The binder covered a patch of a DUF4186 domain-containing protein where short helices meet long loops, and where aromatic side chains lie among lysines and arginines.

Target sequence: MTADDEQQWIAETLTRLQHSAFRAKFVLTDKDRAYARVKGKATIDRHAHEMLRERVGAAEPKNDGKQTPWRGHPVFTSQHATATCCRGCIEKWHHIPKGRELTEAEVNRLADLVMAWIERDLINHPAR

The starting design was a 64-residue minibinder with four helices: MDEEIIEILKKFIKRVNGDEDDLDQLKYNLAEEGVTTIEGIINWLHSLNPDMSRILKEVVEEFR

Predicted complex (target, then binder):
């Protein structure tokens, strides 16, 4: 996948998610925005990859991965906003089947979506 | 968790256009944080998302 193809997929996916009243209501708290700004993009991106692999990446994660916290880290909020929070959500919204391990390419693509959402939230809510 | 509270959460999730996976994750998170009362849930949600908390309050008022 080229960088232009990925950027187009991200833009289209974020648009689809905004049509969901539920997904559209998620925003970062001020605490999570501050944390993301202090840690920086590279650190939060690493966290996104780790959390996707560890929490939802297995072929059969515990409770279908339905254990993503609603608070406590900007990646967690983004996972709910981008429907990357459990395998059912990932299958429904991103067409990646349950029942098998996420591939490295799939983890990278979902993490990039998670990061794009966080960056958009930070841009829309500048530091005061 | 009380069956009445579960019914309120079902109505809330439907009101915000969530699905069964969203409801399951909400219930799991409330249990993990030990939040067991409707007032507790409203306050918990307000700290994260005041708009969703307002909607939950509306559902609670309609439920009585």
């Amino acid at each position: 996948m080229t960088a232009d193809d990925e950027q187009q997929w991200i833009a289209e996916t974020l648009t689809r998610l905004q049509h969901s009243a539920f997904r559209a209501k998620f925003v970062l708290t001020d605490k999570d925005r501050a944390y993301a700004r202090v840690k920086g993009k590279a650190t939060i991106d690493r966290h996104a990859h780790e959390m996707l692999r560890e929490r939802v990446g297995a072929a059969e994660p515990k409770n279908d991965g339905k254990q993503t916290p609603w608070r406590g880290h900007p990646v967690f909020t983004s996972q709910h906003a981008t429907a990357t929070c459990c395998r059912g959500c990932i299958e429904k919204w991103h067409h990646i089947p349950k029942g098998r391990e996420l591939t490295e390419a799939e983890v990278n693509r979902l993490a990039d979506l998670v990061m794009a959402w966080i960056e958009r939230d930070l841009i829309n809510h500048p530091a005061r | 968790m009380d069956e009445e509270i579960i019914e309120i959460l079902k109505k809330f999730i439907k009101r915000v256009n969530g699905d069964e996976d969203d409801l399951d994750q909400l219930k799991y998170n409330l249990a993990e944080e030990g939040v067991t009362t409707i007032e507790g849930i409203i306050n918990w949600l307000h700290s994260l998302n005041p708009d969703m908390s307002r909607i939950l309050k509306e559902v609670v008022e309609e439920f009585r």

Nothing was tested at the bench, so all structures and effects on binding are model predictions. Each round changed the reference, meaning the best design up to that point.

Round 1 made Tyr28Trp in the binder's second helix, which was predicted to be highly advantageous. Tyrosine had rested against the target's Gln67 and hydrogen-bonded to it. Tryptophan gave up that bond but also covered Pro69, probably because its broader ring suited the flat proline. Binder Gln25 also gained hydrogen bonds to the backbone of target Thr68 and Cys85. This design became the reference.

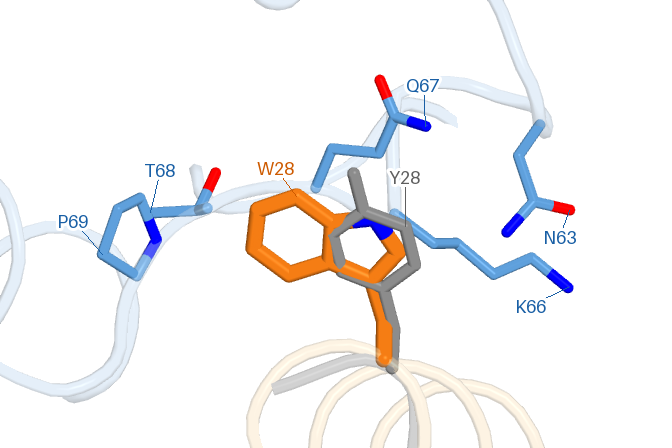
Tyr28Trp beside target Gln67 and Pro69, with the old side chain gray, the new one orange and target residues blue. Throughout, dashed lines are the polar contacts of just the one model drawn; the text follows the consensus of the predictions, so the two can differ.

Round 2 combined Asp21Met in the second helix with Leu45Ile in the third, and was expected to hurt badly. Asp21 had formed a salt bridge with target Lys66 and touched Cys86, while Leu45 had leaned on target Trp70. The variant could not be placed reliably, and neither change could be blamed individually.

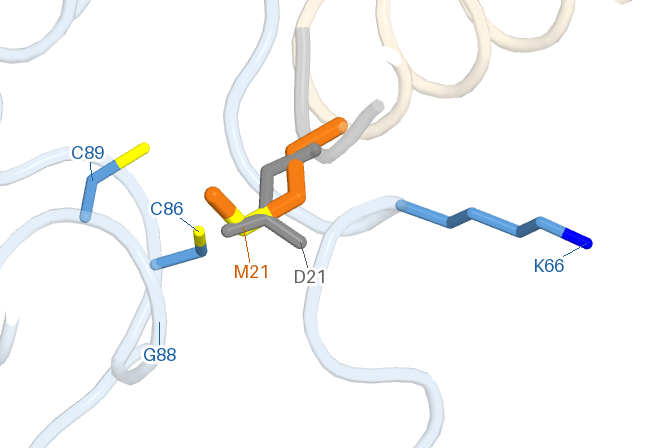
Asp21Met near target Lys66 and Cys86.

Ile55Thr, in the fourth helix, came in round 3 and was predicted to be damaging. Isoleucine had lain against target Lys25, whereas the smaller, more polar threonine hardly reached it. The lysine's hydrocarbon stem seemed to favor a nonpolar neighbor.

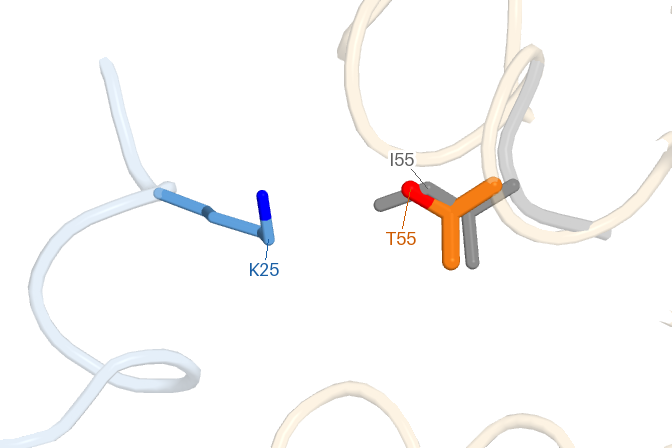
Ile55Thr beside target Lys25.

In round 4, Asp24Ala in the second helix and Ile55Arg were together expected to hurt. Alanine gave up the aspartate's salt bridge with target Lys66, and arginine brought a positive charge close to target Lys25. Either could have accounted for the setback.

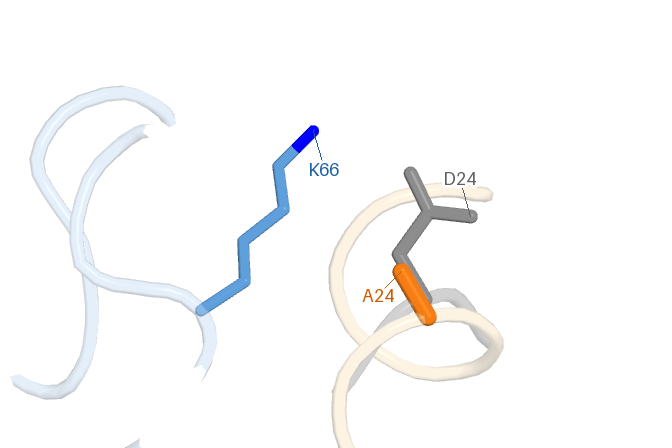
Asp24Ala beside target Lys66.

Round 5 tried Val16Ala in the first helix, a change predicted to be damaging. Valine had nestled against target Phe22 and Lys25, with a backbone hydrogen bond to Phe22. Alanine only grazed them, suggesting that a methyl group was too small to fill this space.

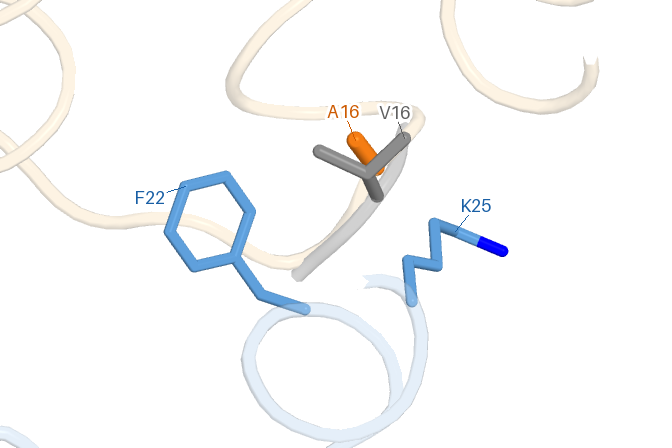
Val16Ala beside target Phe22 and Lys25.

Asp21Leu, in round 6, was expected to hurt severely. Leucine could not replace the salt bridge to target Lys66, and no dependable binding arrangement emerged. Together with the methionine variant, this suggested that a bulkier, nonpolar side chain was poorly suited to the position.

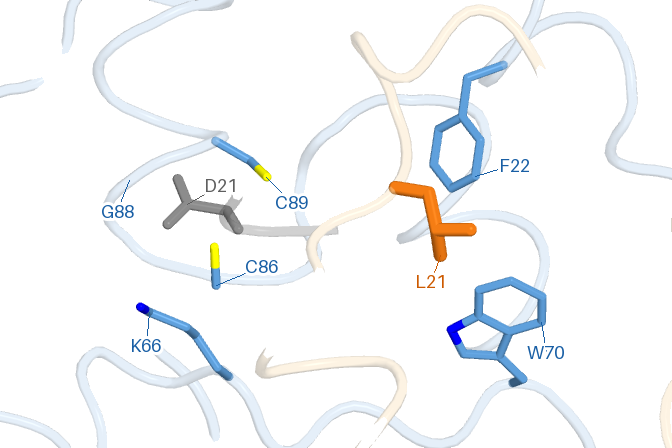
Asp21Leu, laid onto the earlier design's pose, near target Lys66 and Cys86.

For round 7 the change was Asp51Asn in the fourth helix, predicted to be very damaging. The aspartate had paired with target Lys25, but asparagine kept no lasting contact with the target. Since the two are nearly the same shape, the missing charge was the likely cause.

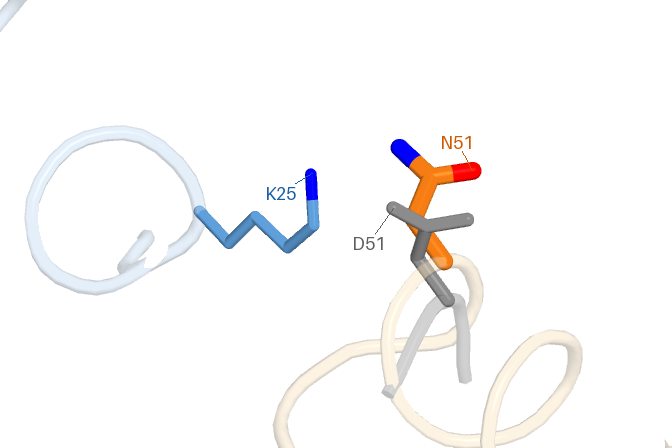
Asp51Asn near target Lys25.

Round 8 introduced Ile13Trp in the first helix and was expected to hurt greatly. Isoleucine had only brushed target Phe22, while tryptophan pressed against both Phe22 and Trp70. However, binder Val16 lost its packing against target Phe22 and Lys25, so the large ring may have crowded out a useful neighbor.

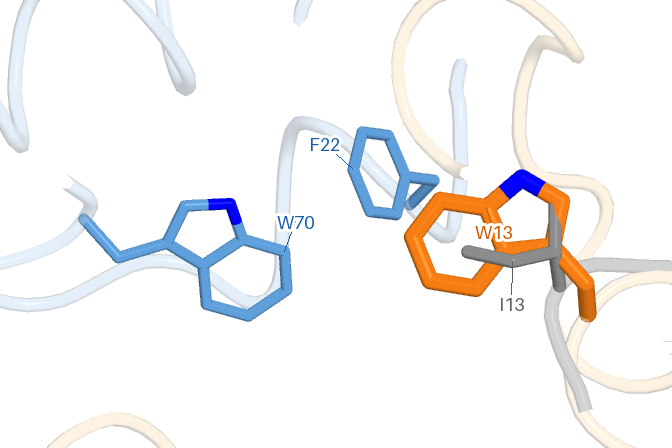
Ile13Trp beside target Phe22 and Trp70.

Round 9 paired Asn29Thr in the second helix with Met52Phe in the fourth, and the combination was expected to help. Threonine kept asparagine's contact with target Pro69 and Trp70 and its hydrogen bond to the Trp70 backbone, but lost the bond to Thr68. Phenylalanine occupied methionine's place among target Phe22, Lys25, Phe26 and Trp70, where a rigid ring plausibly fitted the aromatic surroundings better. Their separate contributions were unknown, and both joined Trp28 in the new reference.

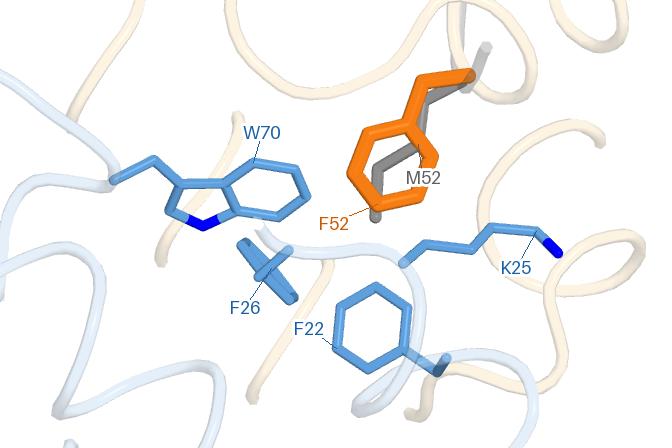
Met52Phe among target Phe22, Lys25, Phe26 and Trp70.

In round 10, Gly18Met, in the loop after the first helix, accompanied Thr29Lys, and the pair was predicted to be highly damaging. Gly18 had just skimmed target Phe22, and Thr29 had sat against target Pro69 and Trp70. The model found no convincing placement. Lost loop flexibility or a long, charged side chain in a snug site could each have been responsible.

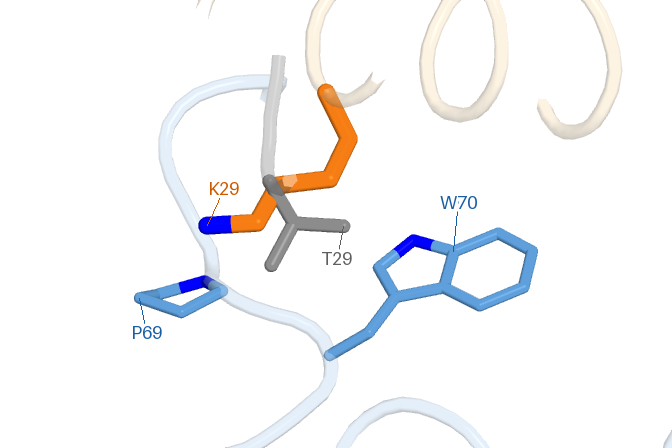
Thr29Lys beside target Pro69 and Trp70.

Gln25Arg in the second helix and Trp44Phe in the third made up round 11, which was expected to hurt substantially. Glutamine had fitted against target Lys66, His80 and Cys85. Arginine hydrogen-bonded to His80 but approached the positive target Arg23, and binder Asp21 lost its hold on Lys66 and Cys86. Phe44 preserved the tryptophan's contacts with target Trp70 and Arg71. This round alone could not separate the two changes.

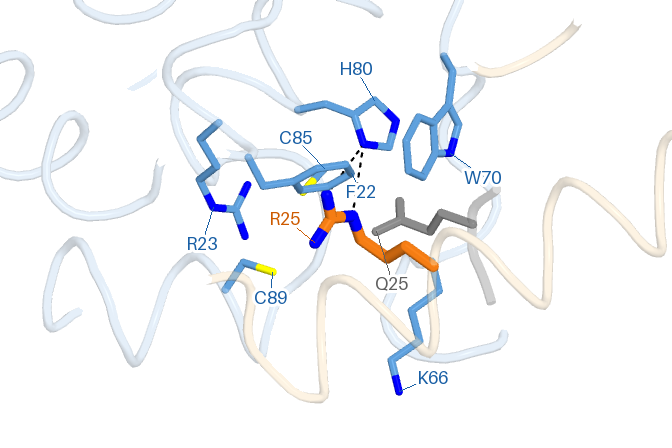
Gln25Arg among target Arg23, Lys66, His80 and Cys85.

Round 12 brought Asp22Gln in the second helix together with Phe52Val, and was predicted to be severely damaging. Asp22 had touched target Phe22 and formed a salt bridge with Arg23, while Phe52 had filled the target's aromatic pocket. With both the charge and the ring gone, the binder had no reliable position, and the responsible change remained uncertain.

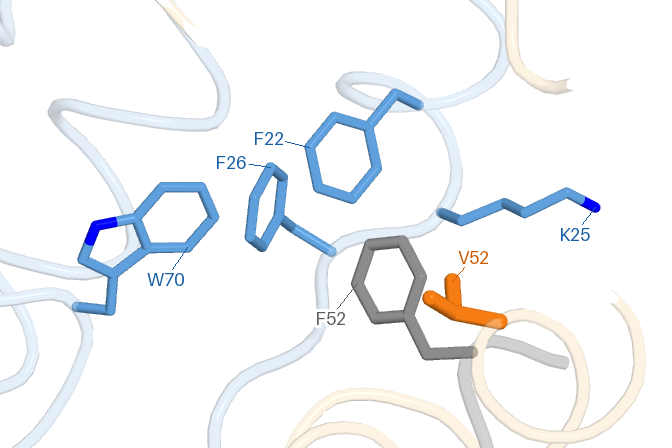
Phe52Val among target Phe22, Phe26 and Trp70.

Asn49Ser, in the loop before the fourth helix, was round 13's change and was expected to hurt. Like asparagine, serine touched target Lys25 and hydrogen-bonded to its backbone, so the local contacts did not explain the result. Farther away, binder Asp21 and Asp24 lost their salt bridges to target Lys66.

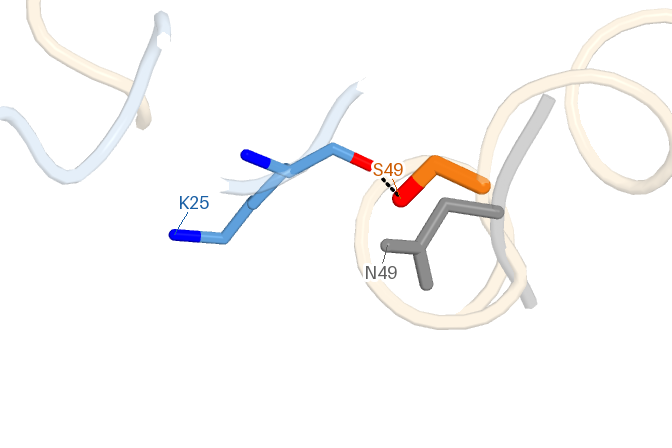
Asn49Ser beside target Lys25.

Round 14 took Gln25Arg alone, and it was predicted to be strongly damaging. Arginine again bonded to target His80 while sitting near Arg23, and binder Asp21 again lost Lys66 and Cys86. This change was thus sufficient for a setback like that of round 11, probably through charge repulsion and crowding.

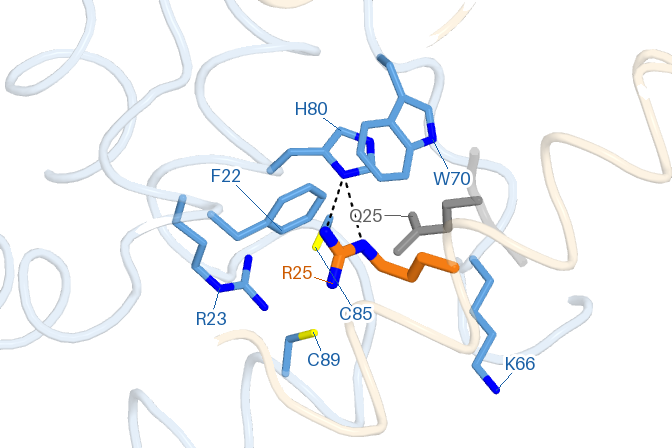
Gln25Arg near target Arg23, Lys66 and His80.

Round 15 took Trp44Phe alone, which was predicted to be tolerated, leaving the reference unchanged. The smaller ring still lay against target Trp70 and Arg71. Binder Asp21 and Asp24 lost their salt bridges to target Lys66 here too, while binder Asp22 and Gln25 gained hydrogen bonds. Losing those bridges therefore did not always mean a poorer prediction.

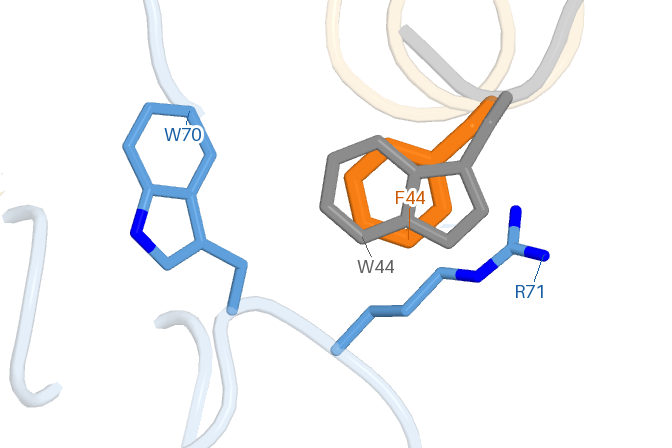
Trp44Phe beside target Trp70 and Arg71.

Leu48Val, in the third helix, followed in round 16 and was expected to hurt. Leucine had rested on target Trp70 and made a backbone hydrogen bond with target Val27. The shorter valine lost that bond and scarcely reached Trp70 or Arg71.

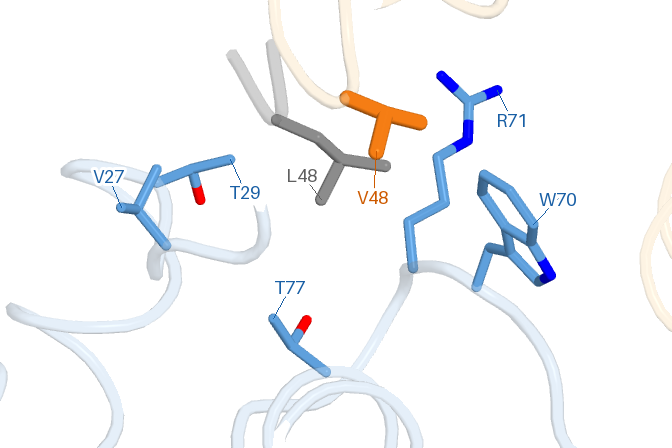
Leu48Val near target Val27, Trp70 and Arg71.

In round 17, Leu48Met was predicted to be very damaging. Methionine did reach target Trp70 and Arg71, yet the backbone bond to Val27 disappeared again. Reach alone was evidently insufficient, and leucine's particular shape may have held the backbone in position for that bond.

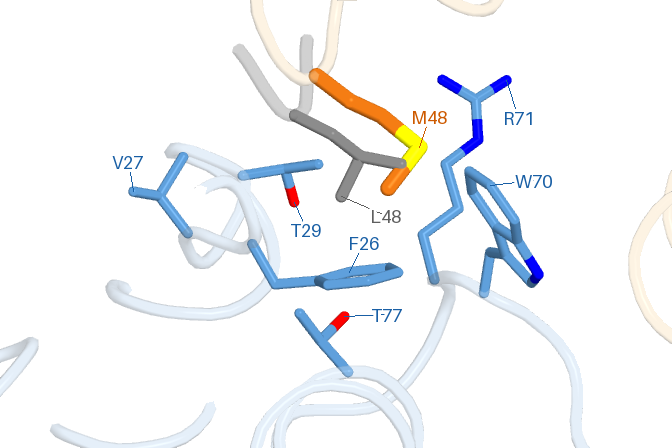
Leu48Met near target Val27, Trp70 and Arg71.

Round 18 coupled Gln25Arg with Glu61Lys in the fourth helix, and was expected to hurt heavily. Neither glutamate nor lysine at position 61 made sustained contact with the target. Arg25 once more sat near target Arg23 while binder Asp21 lost Lys66 and Cys86, so the distant charge reversal offered no rescue.

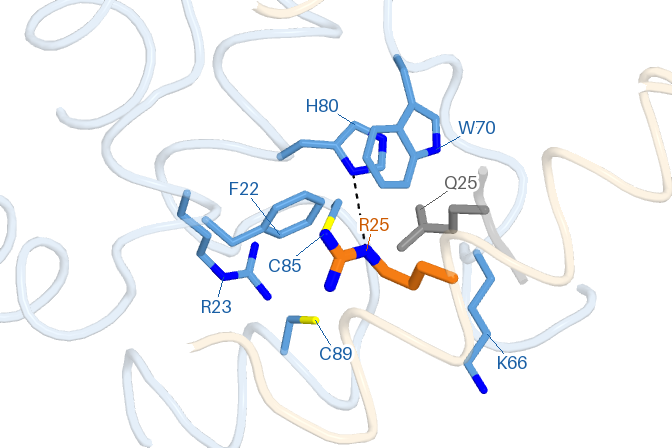
Gln25Arg beside target Arg23, Trp70 and His80.

The best design overall was the one from round 9, carrying Tyr28Trp, Asn29Thr and Met52Phe. It was predicted to be far better than the start, with a confidently modelled interface.

Final sequence: MDEEIIEILKKFIKRVNGDEDDLDQLKWTLAEEGVTTIEGIINWLHSLNPDFSRILKEVVEEFR

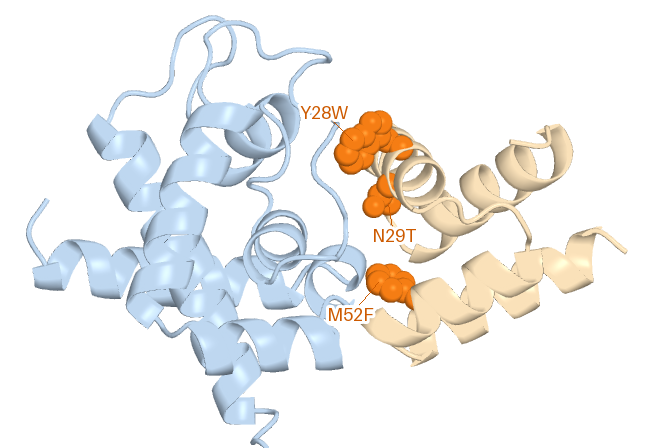
The final complex, with the target pale blue, the binder pale orange and side chains that differ from the start as orange spheres.

The predictions favored a binder that closely covers the target's Phe22, Phe26, Pro69 and Trp70. On the binder, that meant tryptophan at 28, valine at 16, leucine at 48 and either tryptophan or phenylalanine at 44, with phenylalanine at 52 and threonine at 29 favored as a pair. Around this core, they favored acidic side chains facing the target's positive rim: Asp21 and Asp24 toward Lys66, Asp22 toward Arg23, Glu33 toward Arg71 and Asp51 near Lys25. Only positions 21 and 51 among these were changed alone, and Asp51 touched Lys25 without a salt bridge in the final model. Neutral amides suited positions 25 and 49, and isoleucine suited 55. The predictions argued against arginine at 25, a bulky ring at 13, a nonpolar side chain at 21, loss of charge at 51, smaller side chains at 16, 48, 49 or 55, and methionine at 48.